# A minibinder for an LRRCT domain-containing protein of Angiostrongylus costaricensis

The target is an LRRCT domain-containing protein from the nematode Angiostrongylus costaricensis, and the sequence used may represent a single domain of it. The site lies at the N-terminal end of this sequence, where a short strand, a helix and the adjoining loops form a continuous surface. The binder is a 64-residue miniprotein. All structures and outcomes described here are computational predictions, and no binding has been measured.

Target sequence: MPDLRVLDLSNNEIVLKESDVDFLTHTPRLTQLYLRRAFTATINRTIQFDLMMRMFRRANLKYLEVLDLSYNFLQSVPYDLPCPFPSLTTLDLRQNFLKTLYVNSSCLSNIQFLDLSRNQFYSLTPSFRQLATMAQMDTYVLRNPFHCDCKSTDYISWVRNTNVIRDKHMLVCDRASPRDFVGTRLVEVPLQKLDCSINLFVMSSWNPSSYFVFPVFLLFIRFM

Starting design: MVKIKLEFDEGEIELSSDGDFSSALKVLSTLFEVFSKRKNKVMTPEDAEEFKKLFDEMMKEEEK

Predicted structure:
């Protein structure tokens, strides 16, 4: 099918089989591939990642510009995911379960747009920050559960100073220490006030087995 | 249920079937090959309707 430009396999329940590996060889001029909500949760199995990468490598999709893998159950992606697609400009990974993105940066030579919104990023790791800086792509991370504590200073400072996080003014602390900063924007949170407090008084208050070994355990109503 | 959308330079085709996905890909692979060998490479509305009709017929044959 030399004139097929867009293939949309969205909203399916795909479980890849060996017989599927040659399918995309029939569409060599494809420019857009949509796999939005295309797979079951089994996509995270090693066998499924292997089949997906074999299908992509076999296809020789040298013209593919858009890959949409949004709204799946992805907990990670194959390291070489972008490598079969030398013309790729847009990678959509919205609404998965990713905690970071780890891919071969040498395979992102034409990337312009990366959407990681609605994932499970608690922070932006040093390796992710390096990837985003090297690729110089417009990156979106809205609606990720960012943590703001004493360990967060480096990534929050990076967010404030980088030009690649396009939605940076909308990012908020989902969890914070001190808790007063929950809901505060990453670009506004006072970094010098972030701490890494240990909640020892809460643990000792609710688990009194270590100090209530008296014959009569009388502390049940004396808290606060 | 299988749902597939194809977009060409001159139009689009929407396919659906109660069959399984691997059967749908096998049928599509055959149709892609058949339509690739035609002298007219451009998918017209008549070609798209024929493609959809053949997909539906071949998916029924796969159930047997």
């Amino acid at each position: 099918m030399p004139d097929l430009r867009v293939l949309d396999l969205s909203n399916n329940e795909i479980v890849l089989k060996e017989s599927d590996v040659d399918f995309l060889t029939h569409t060599p001029r494809l420019t857009q591939l949509y796999l939005r909500r295309a797979f079951t949760a089994t996509i995270n199995r090693t066998i499924q990642f292997d089949l997906m990468m074999r299908m992509f490598r076999r296809a020789n999709l040298k013209y593919l510009e858009v890959l949409d893998l949004s709204y799946n159950f992805l907990q990670s992606v194959p390291y070489d995911l972008p490598c079969p697609f030398p013309s790729l400009t847009t990678l959509d990974l919205r609404q998965n379960f990713l905690k970071t993105l780890y891919v071969n940066s040498s395979c992102l030579s034409n990337i312009q747009f990366l959407d990681l919104s609605r994932n499970q990023f608690y922070s932006l790791t040093p390796s992710f920050r390096q990837l985003a800086t090297m690729a110089q792509m417009d990156t979106y991370v809205l609606r990720n559960p960012f943590h703001c504590d004493c360990k967060s200073t480096d990534y929050i400072s990076w967010v404030r100073n980088t030009n690649v996080i396009r939605d940076k003014h909308m990012l908020v602390c989902d969890r914070a220490s001190p808790r007063d900063f929950v809901g505060t924007r990453l670009v506004e949170v006072p970094l010098q006030k972030l701490d890494c407090s240990i909640n020892l008084f809460v643990m000792s208050s609710w688990n009194p087995s270590s100090y209530f070994v008296f014959p009569v355990f009388l502390l049940f109503i004396r808290f606060m | 249920m299988v749902k597939i959308k194809l977009e060409f330079d001159e139009g689009e085709i929407e396919l659906s079937s109660d069959g399984d996905f691997s059967s749908a890909l096998k049928v599509l692979s055959t149709l892609f090959e058949v339509f690739s060998k035609r002298k007219n490479k451009v998918m017209t509305p008549e070609d798209a309707e024929e493609f959809k009709k053949l997909f539906d017929e071949m998916m029924k044959e796969e159930e047997k």

In the starting model, the binder's first strand pairs with the target strand, with binder K5 and E7 making backbone hydrogen bonds to target R5, V6 and D8. The binder's first helix lays F21, L25, L28, S29 and F32 against a largely nonpolar surface that includes target L9, I14, F23 and H26. Each variant is made from the working design, the best found up to that point, and is compared with it. Mutations always refer to the binder.

## The paired strand and its surroundings

The variant V2I+D9P is favored by the calculation. Isoleucine at position 2 only grazes target N12, as valine does. In the loop after the binder's first strand, D9 gives up a salt bridge with target R5, and the proline packs against target D3 and R5 instead. Binder F32 gains a backbone hydrogen bond with target M1, and binder K41 and M43 pack on target P2 and D3, while binder F8 and S29 lose their packing on target M1 and H26, respectively. Proline may stiffen the loop in a useful shape, although its effect cannot be separated from that of V2I. Both mutations enter the working design.

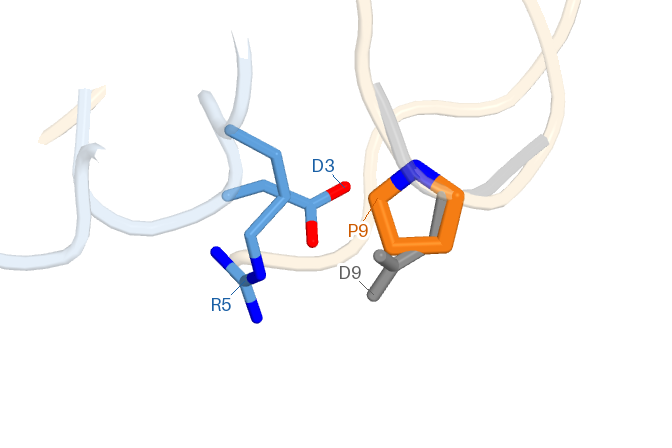
D9P beside target D3 and R5, with the old side chain in gray, the new one in orange and target residues in blue. Each close-up shows one of several predicted models, with close polar atoms joined by dashes; some don't hold up in repeat predictions, and the text doesn't count them.

L6K+F21L is predicted to destabilize the complex severely. In the working design, binder L6 packs on target L4, and binder F21, in the first helix, rests on target L9, N12 and I14. The variant yields no reliable bound arrangement, so its contacts cannot be described. A charge placed against a leucine and the loss of a broad aromatic ring are both plausible causes. The pair is discarded.

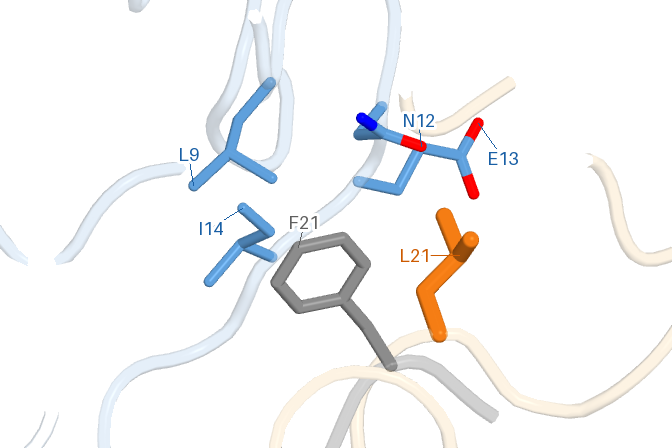
F21L shown with target L9, N12, E13 and I14.

The single mutation E7P is far inferior by the score. Binder E7 forms backbone hydrogen bonds with target R5 and V6, whereas proline keeps only the packing on V6. Next door, binder F8 loses target D3, and binder P9 loses target D3 and R5; new packing by binder K5 and S36 evidently does not compensate. Proline has no amide hydrogen to donate and fits poorly within a sheet, so it probably disrupts the strand pairing. Glutamate is retained.

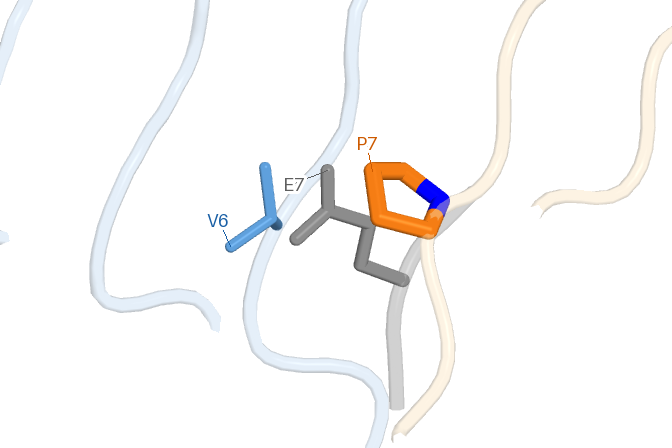
E7P next to target V6.

## The helix face and the target's N-terminal loop

S29V is predicted to stabilize the complex. Serine, in the binder's first helix, makes only marginal contact with target F23 and H26, and valine packs against both. A small branched hydrocarbon probably fills the space beside these rings better than a hydroxyl does. Further along the interface, binder D20 gains a salt bridge with target K17, binder S22 a hydrogen bond to target D20, and binder F21 a contact with target L16. Some packing on target P2, N12 and H26 by other binder residues is lost. V29 joins the working design.

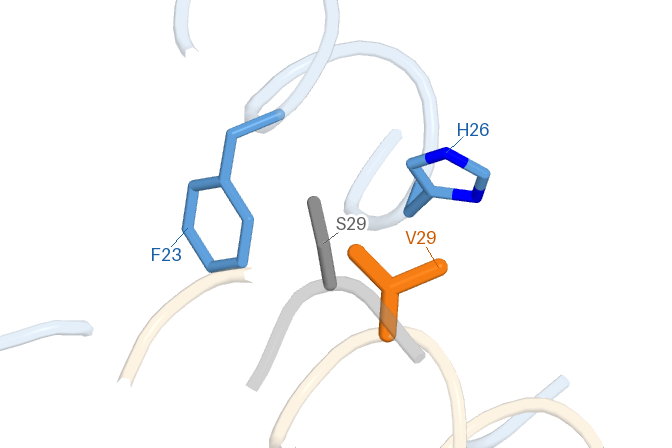
S29V alongside target F23 and H26.

F8Y+L25V leaves the score essentially unchanged. Binder F8, on the first strand, packs on target P2, D3 and L4, while tyrosine packs on target M1 instead. In the helix, valine preserves the contacts that L25 makes with target D20 and F23. Binder F21 shifts from target L16 toward D20 and F23, and binder F32 loses F23. The interface seems to rearrange without net benefit, and neither mutation is kept.

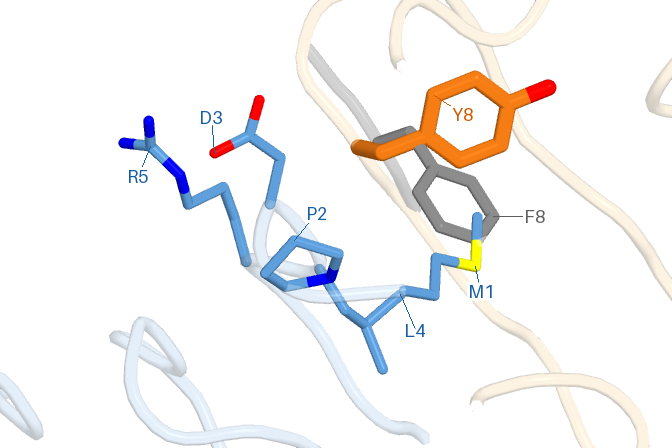
F8Y with target M1, P2, D3, L4 and R5.

The calculation disfavors F32I. The phenylalanine at this helical position packs on target P2, F23 and T27, linking the target's N-terminal loop to its helical region. Isoleucine only brushes P2, H26 and T27, and a new contact between binder F35 and target P2 does not make up the difference. Since isoleucine is also hydrophobic, the likely deficit is the reach and flat surface of the ring. F32 stays.

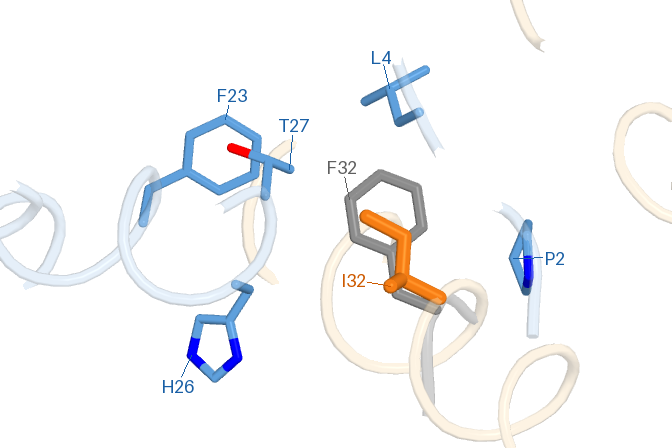
F32I among target P2, L4, F23, H26 and T27.

F8M+F21L is strongly disfavored by the calculation. Methionine at position 8 still packs on target D3 and L4, exchanging P2 for M1. Leucine at position 21 keeps target I14 but loses L9 and L16. This shrinking of the nonpolar contact makes F21L a likely contributor, consistent with the earlier variant that contains it. However, F21L is never tested alone, and removing the ring at position 8 may also be costly. Both phenylalanines remain.

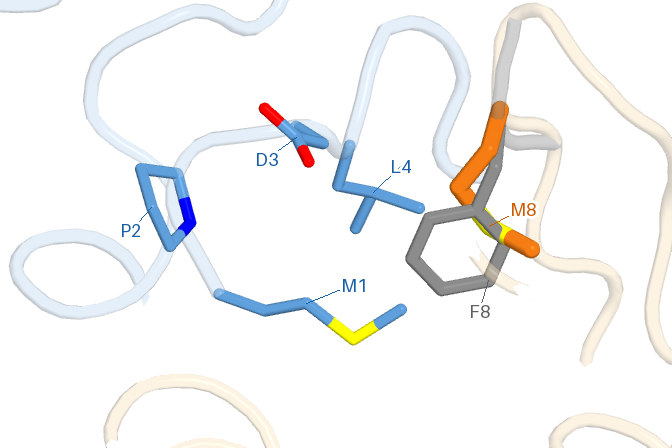
F8M near target M1, P2, D3 and L4.

By the score, F32V+K37Y is greatly inferior. Valine at position 32 retains target P2 but no longer reaches F23 or T27. Position 37, later in the same helix, has no persistent target contact as lysine or as tyrosine. The result agrees with F32I in suggesting that a branched aliphatic residue is too short here, though K37Y may share in the penalty. The working design is unchanged.

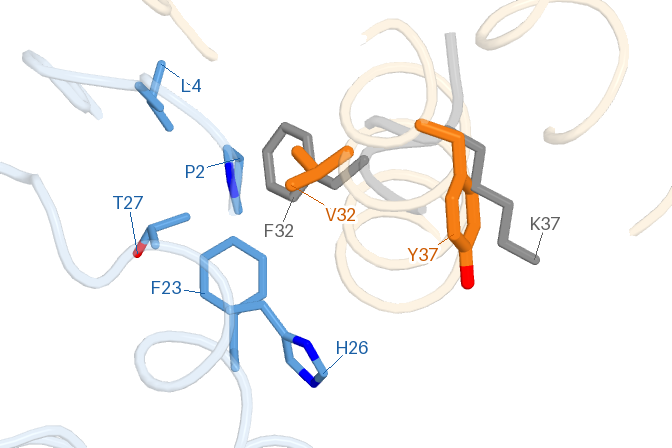
F32V+K37Y, shown with target P2, L4, F23, H26 and T27.

## The periphery

D18E is neither favored nor disfavored by the calculation. This binder loop position has no stable contact with the target before or after the mutation. Lengthening the side chain while keeping its charge would be expected to matter little in such a place, and D18 is kept.

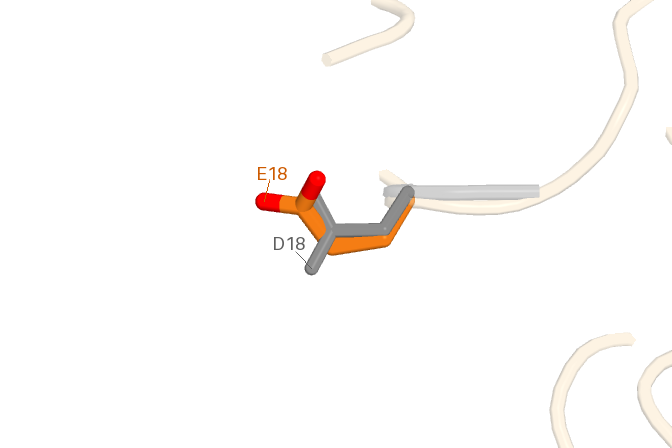
D18E, with no target residue close enough to be drawn.

K37E is likewise predicted to have little effect on the stability of the complex. Neither lysine nor glutamate engages the target in a lasting way, which probably explains why even a charge reversal is tolerated. It is not adopted.

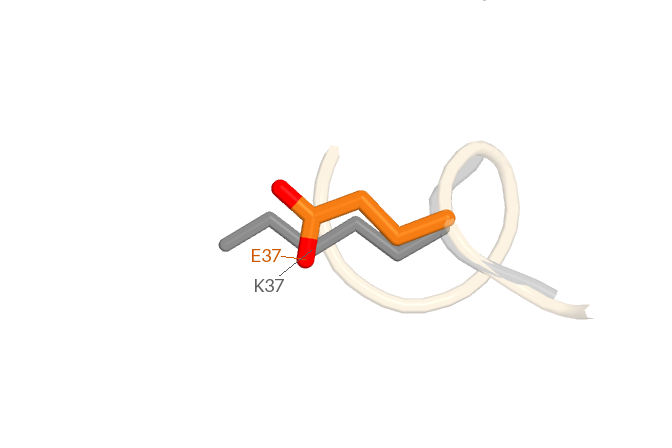
K37E, with no target residue within range of the view.

## The strand edge and the positions around the N-terminal loop

For K5R+L6Y, the prediction is a large destabilization of the complex. Arginine keeps the backbone hydrogen bond from position 5 to target D8 and adds packing and a salt bridge with that residue. Tyrosine at position 6 touches target M1 and L7 as well as L4, the partner of the original leucine. Meanwhile, binder F8, P9 and F21 lose target L4, R5 and L16, respectively. The bulkier ring may force its neighbors out of place, so added contacts need not mean a better fit. Neither mutation is carried forward.

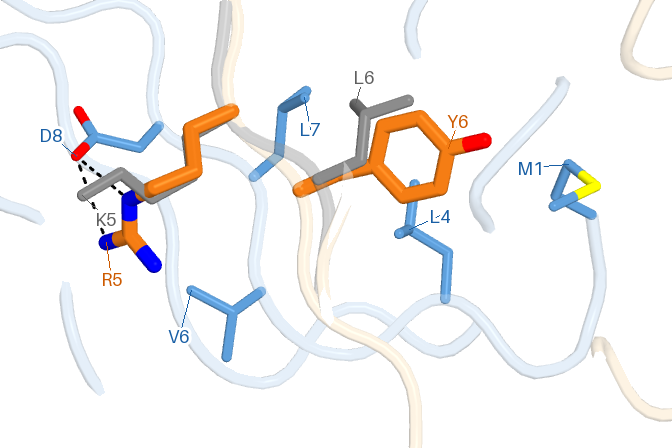
K5R+L6Y against target M1, L4, V6, L7 and D8.

G11A+S36G is superior by the score. Position 11, on the binder's second strand, has no regular target contact as glycine or alanine. In the first helix, S36 packs on target M1 and hydrogen-bonds to its backbone, whereas glycine only skims M1 and P2. Binder M43 gains packing on target P2. These contacts do not readily explain the gain. Alanine might steady the binder's own sheet, or glycine might leave room for the target's N-terminus, but neither is tested separately. Both become part of the working design.

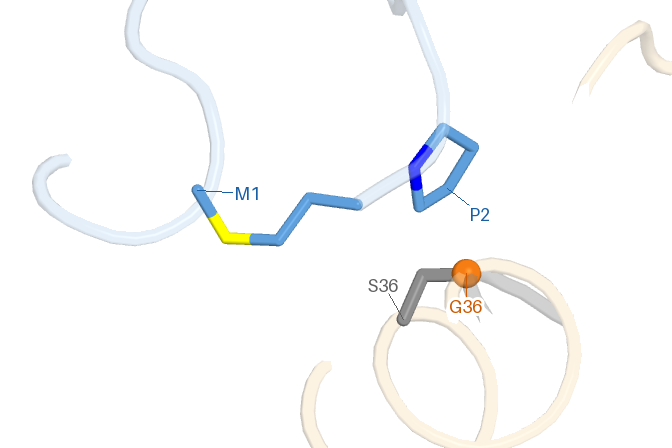
S36G beside target M1 and P2.

V34I+E63L scores about the same as the working design. The positions lie in the binder's first and second helices, and neither holds a contact with the target in either form. The added hydrophobic bulk apparently offers the interface nothing, and the pair is set aside.

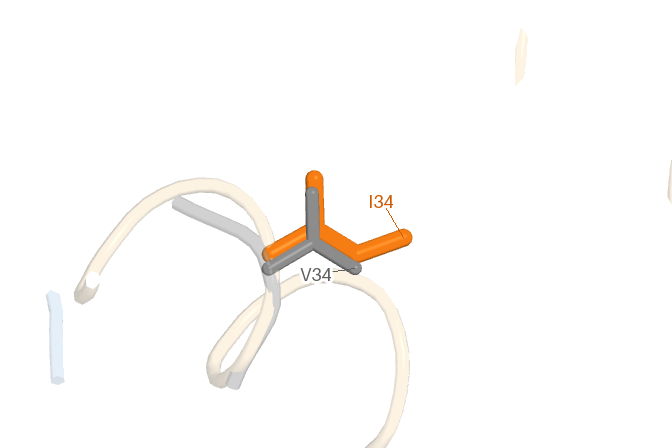
V34I, with no target residue near enough to appear.

The calculation is indifferent to K41G. Lysine in this binder loop has no steady target partner at this stage, and glycine comes only into slight contact with target M1, P2 and D3. The long charged side chain appears dispensable, but removing it brings no advantage, so K41 remains.

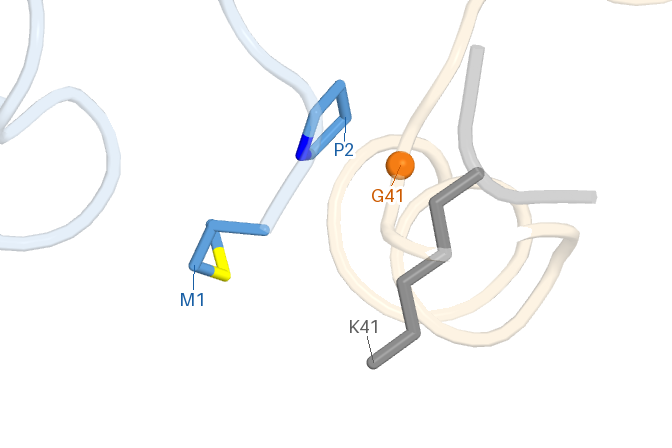
K41G near target M1 and P2.

K5R+G36P is predicted neither to stabilize nor to destabilize the complex appreciably. Arginine again adds packing and a salt bridge with target D8. Proline packs on target P2, which glycine only grazes, and binder F32 and F35 gain backbone hydrogen bonds with target M1. These additions bring no net gain, perhaps because proline also strains the helix. The tolerance of K5R here points to L6Y as the likelier source of the earlier penalty. The variant is not retained.

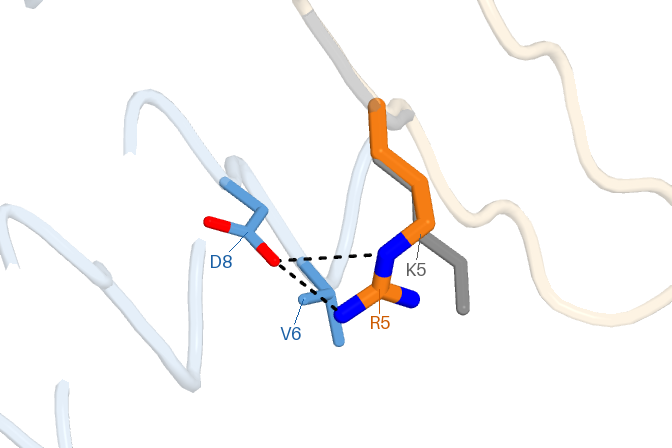
K5R with target V6 and D8.

## The resulting design

The best design overall is the G11A+S36G variant, which differs from the start by V2I+D9P+G11A+S29V+S36G. It is far superior to the starting design by the score, and its interface is modelled with confidence.

Final design: MIKIKLEFPEAEIELSSDGDFSSALKVLVTLFEVFGKRKNKVMTPEDAEEFKKLFDEMMKEEEK

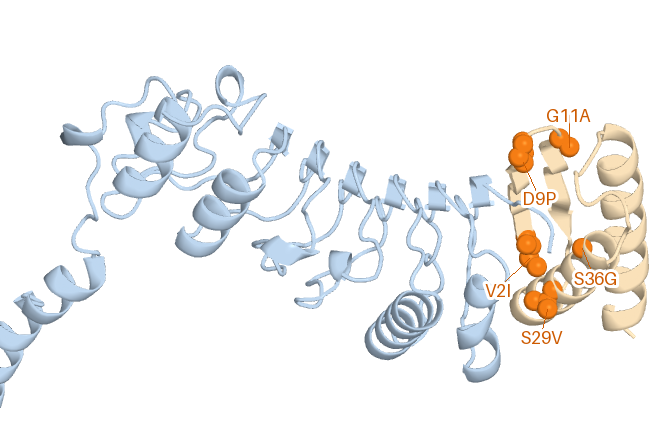
The whole final complex, with the target in pale blue, the binder in pale orange and the side chains that differ from the start as orange spheres.

## What the target asks of a binder

The predictions favor a binder strand that pairs with target R5, V6 and D8 through the backbone at positions 5 and 7, so proline should be avoided at position 7. Leucine suits position 6, against target L4, and variants carrying lysine or tyrosine there fare much worse, though each has a second mutation. An aromatic residue at position 8 and proline at position 9 are compatible with the target's N-terminal loop. Salt bridges along this strand appear optional, since the one to target R5 can be lost and one to target D8 brings no evident gain.

On the helix, the predictions favor a continuous nonpolar face: phenylalanine at position 21 against target L9 and I14, aliphatic residues at 25 and 28 against target F23, and phenylalanine at 32 spanning target P2, F23 and T27. The clearest single-mutation evidence supports valine over serine at position 29, beside target F23 and H26, and the aromatic ring over isoleucine at position 32. Smaller side chains at 21 and 32 are best avoided. Alanine at 11 and glycine at 36 are supported only as a pair, while the changes tried at 18, 34, 41 and 63, and glutamate at 37, make little predicted difference.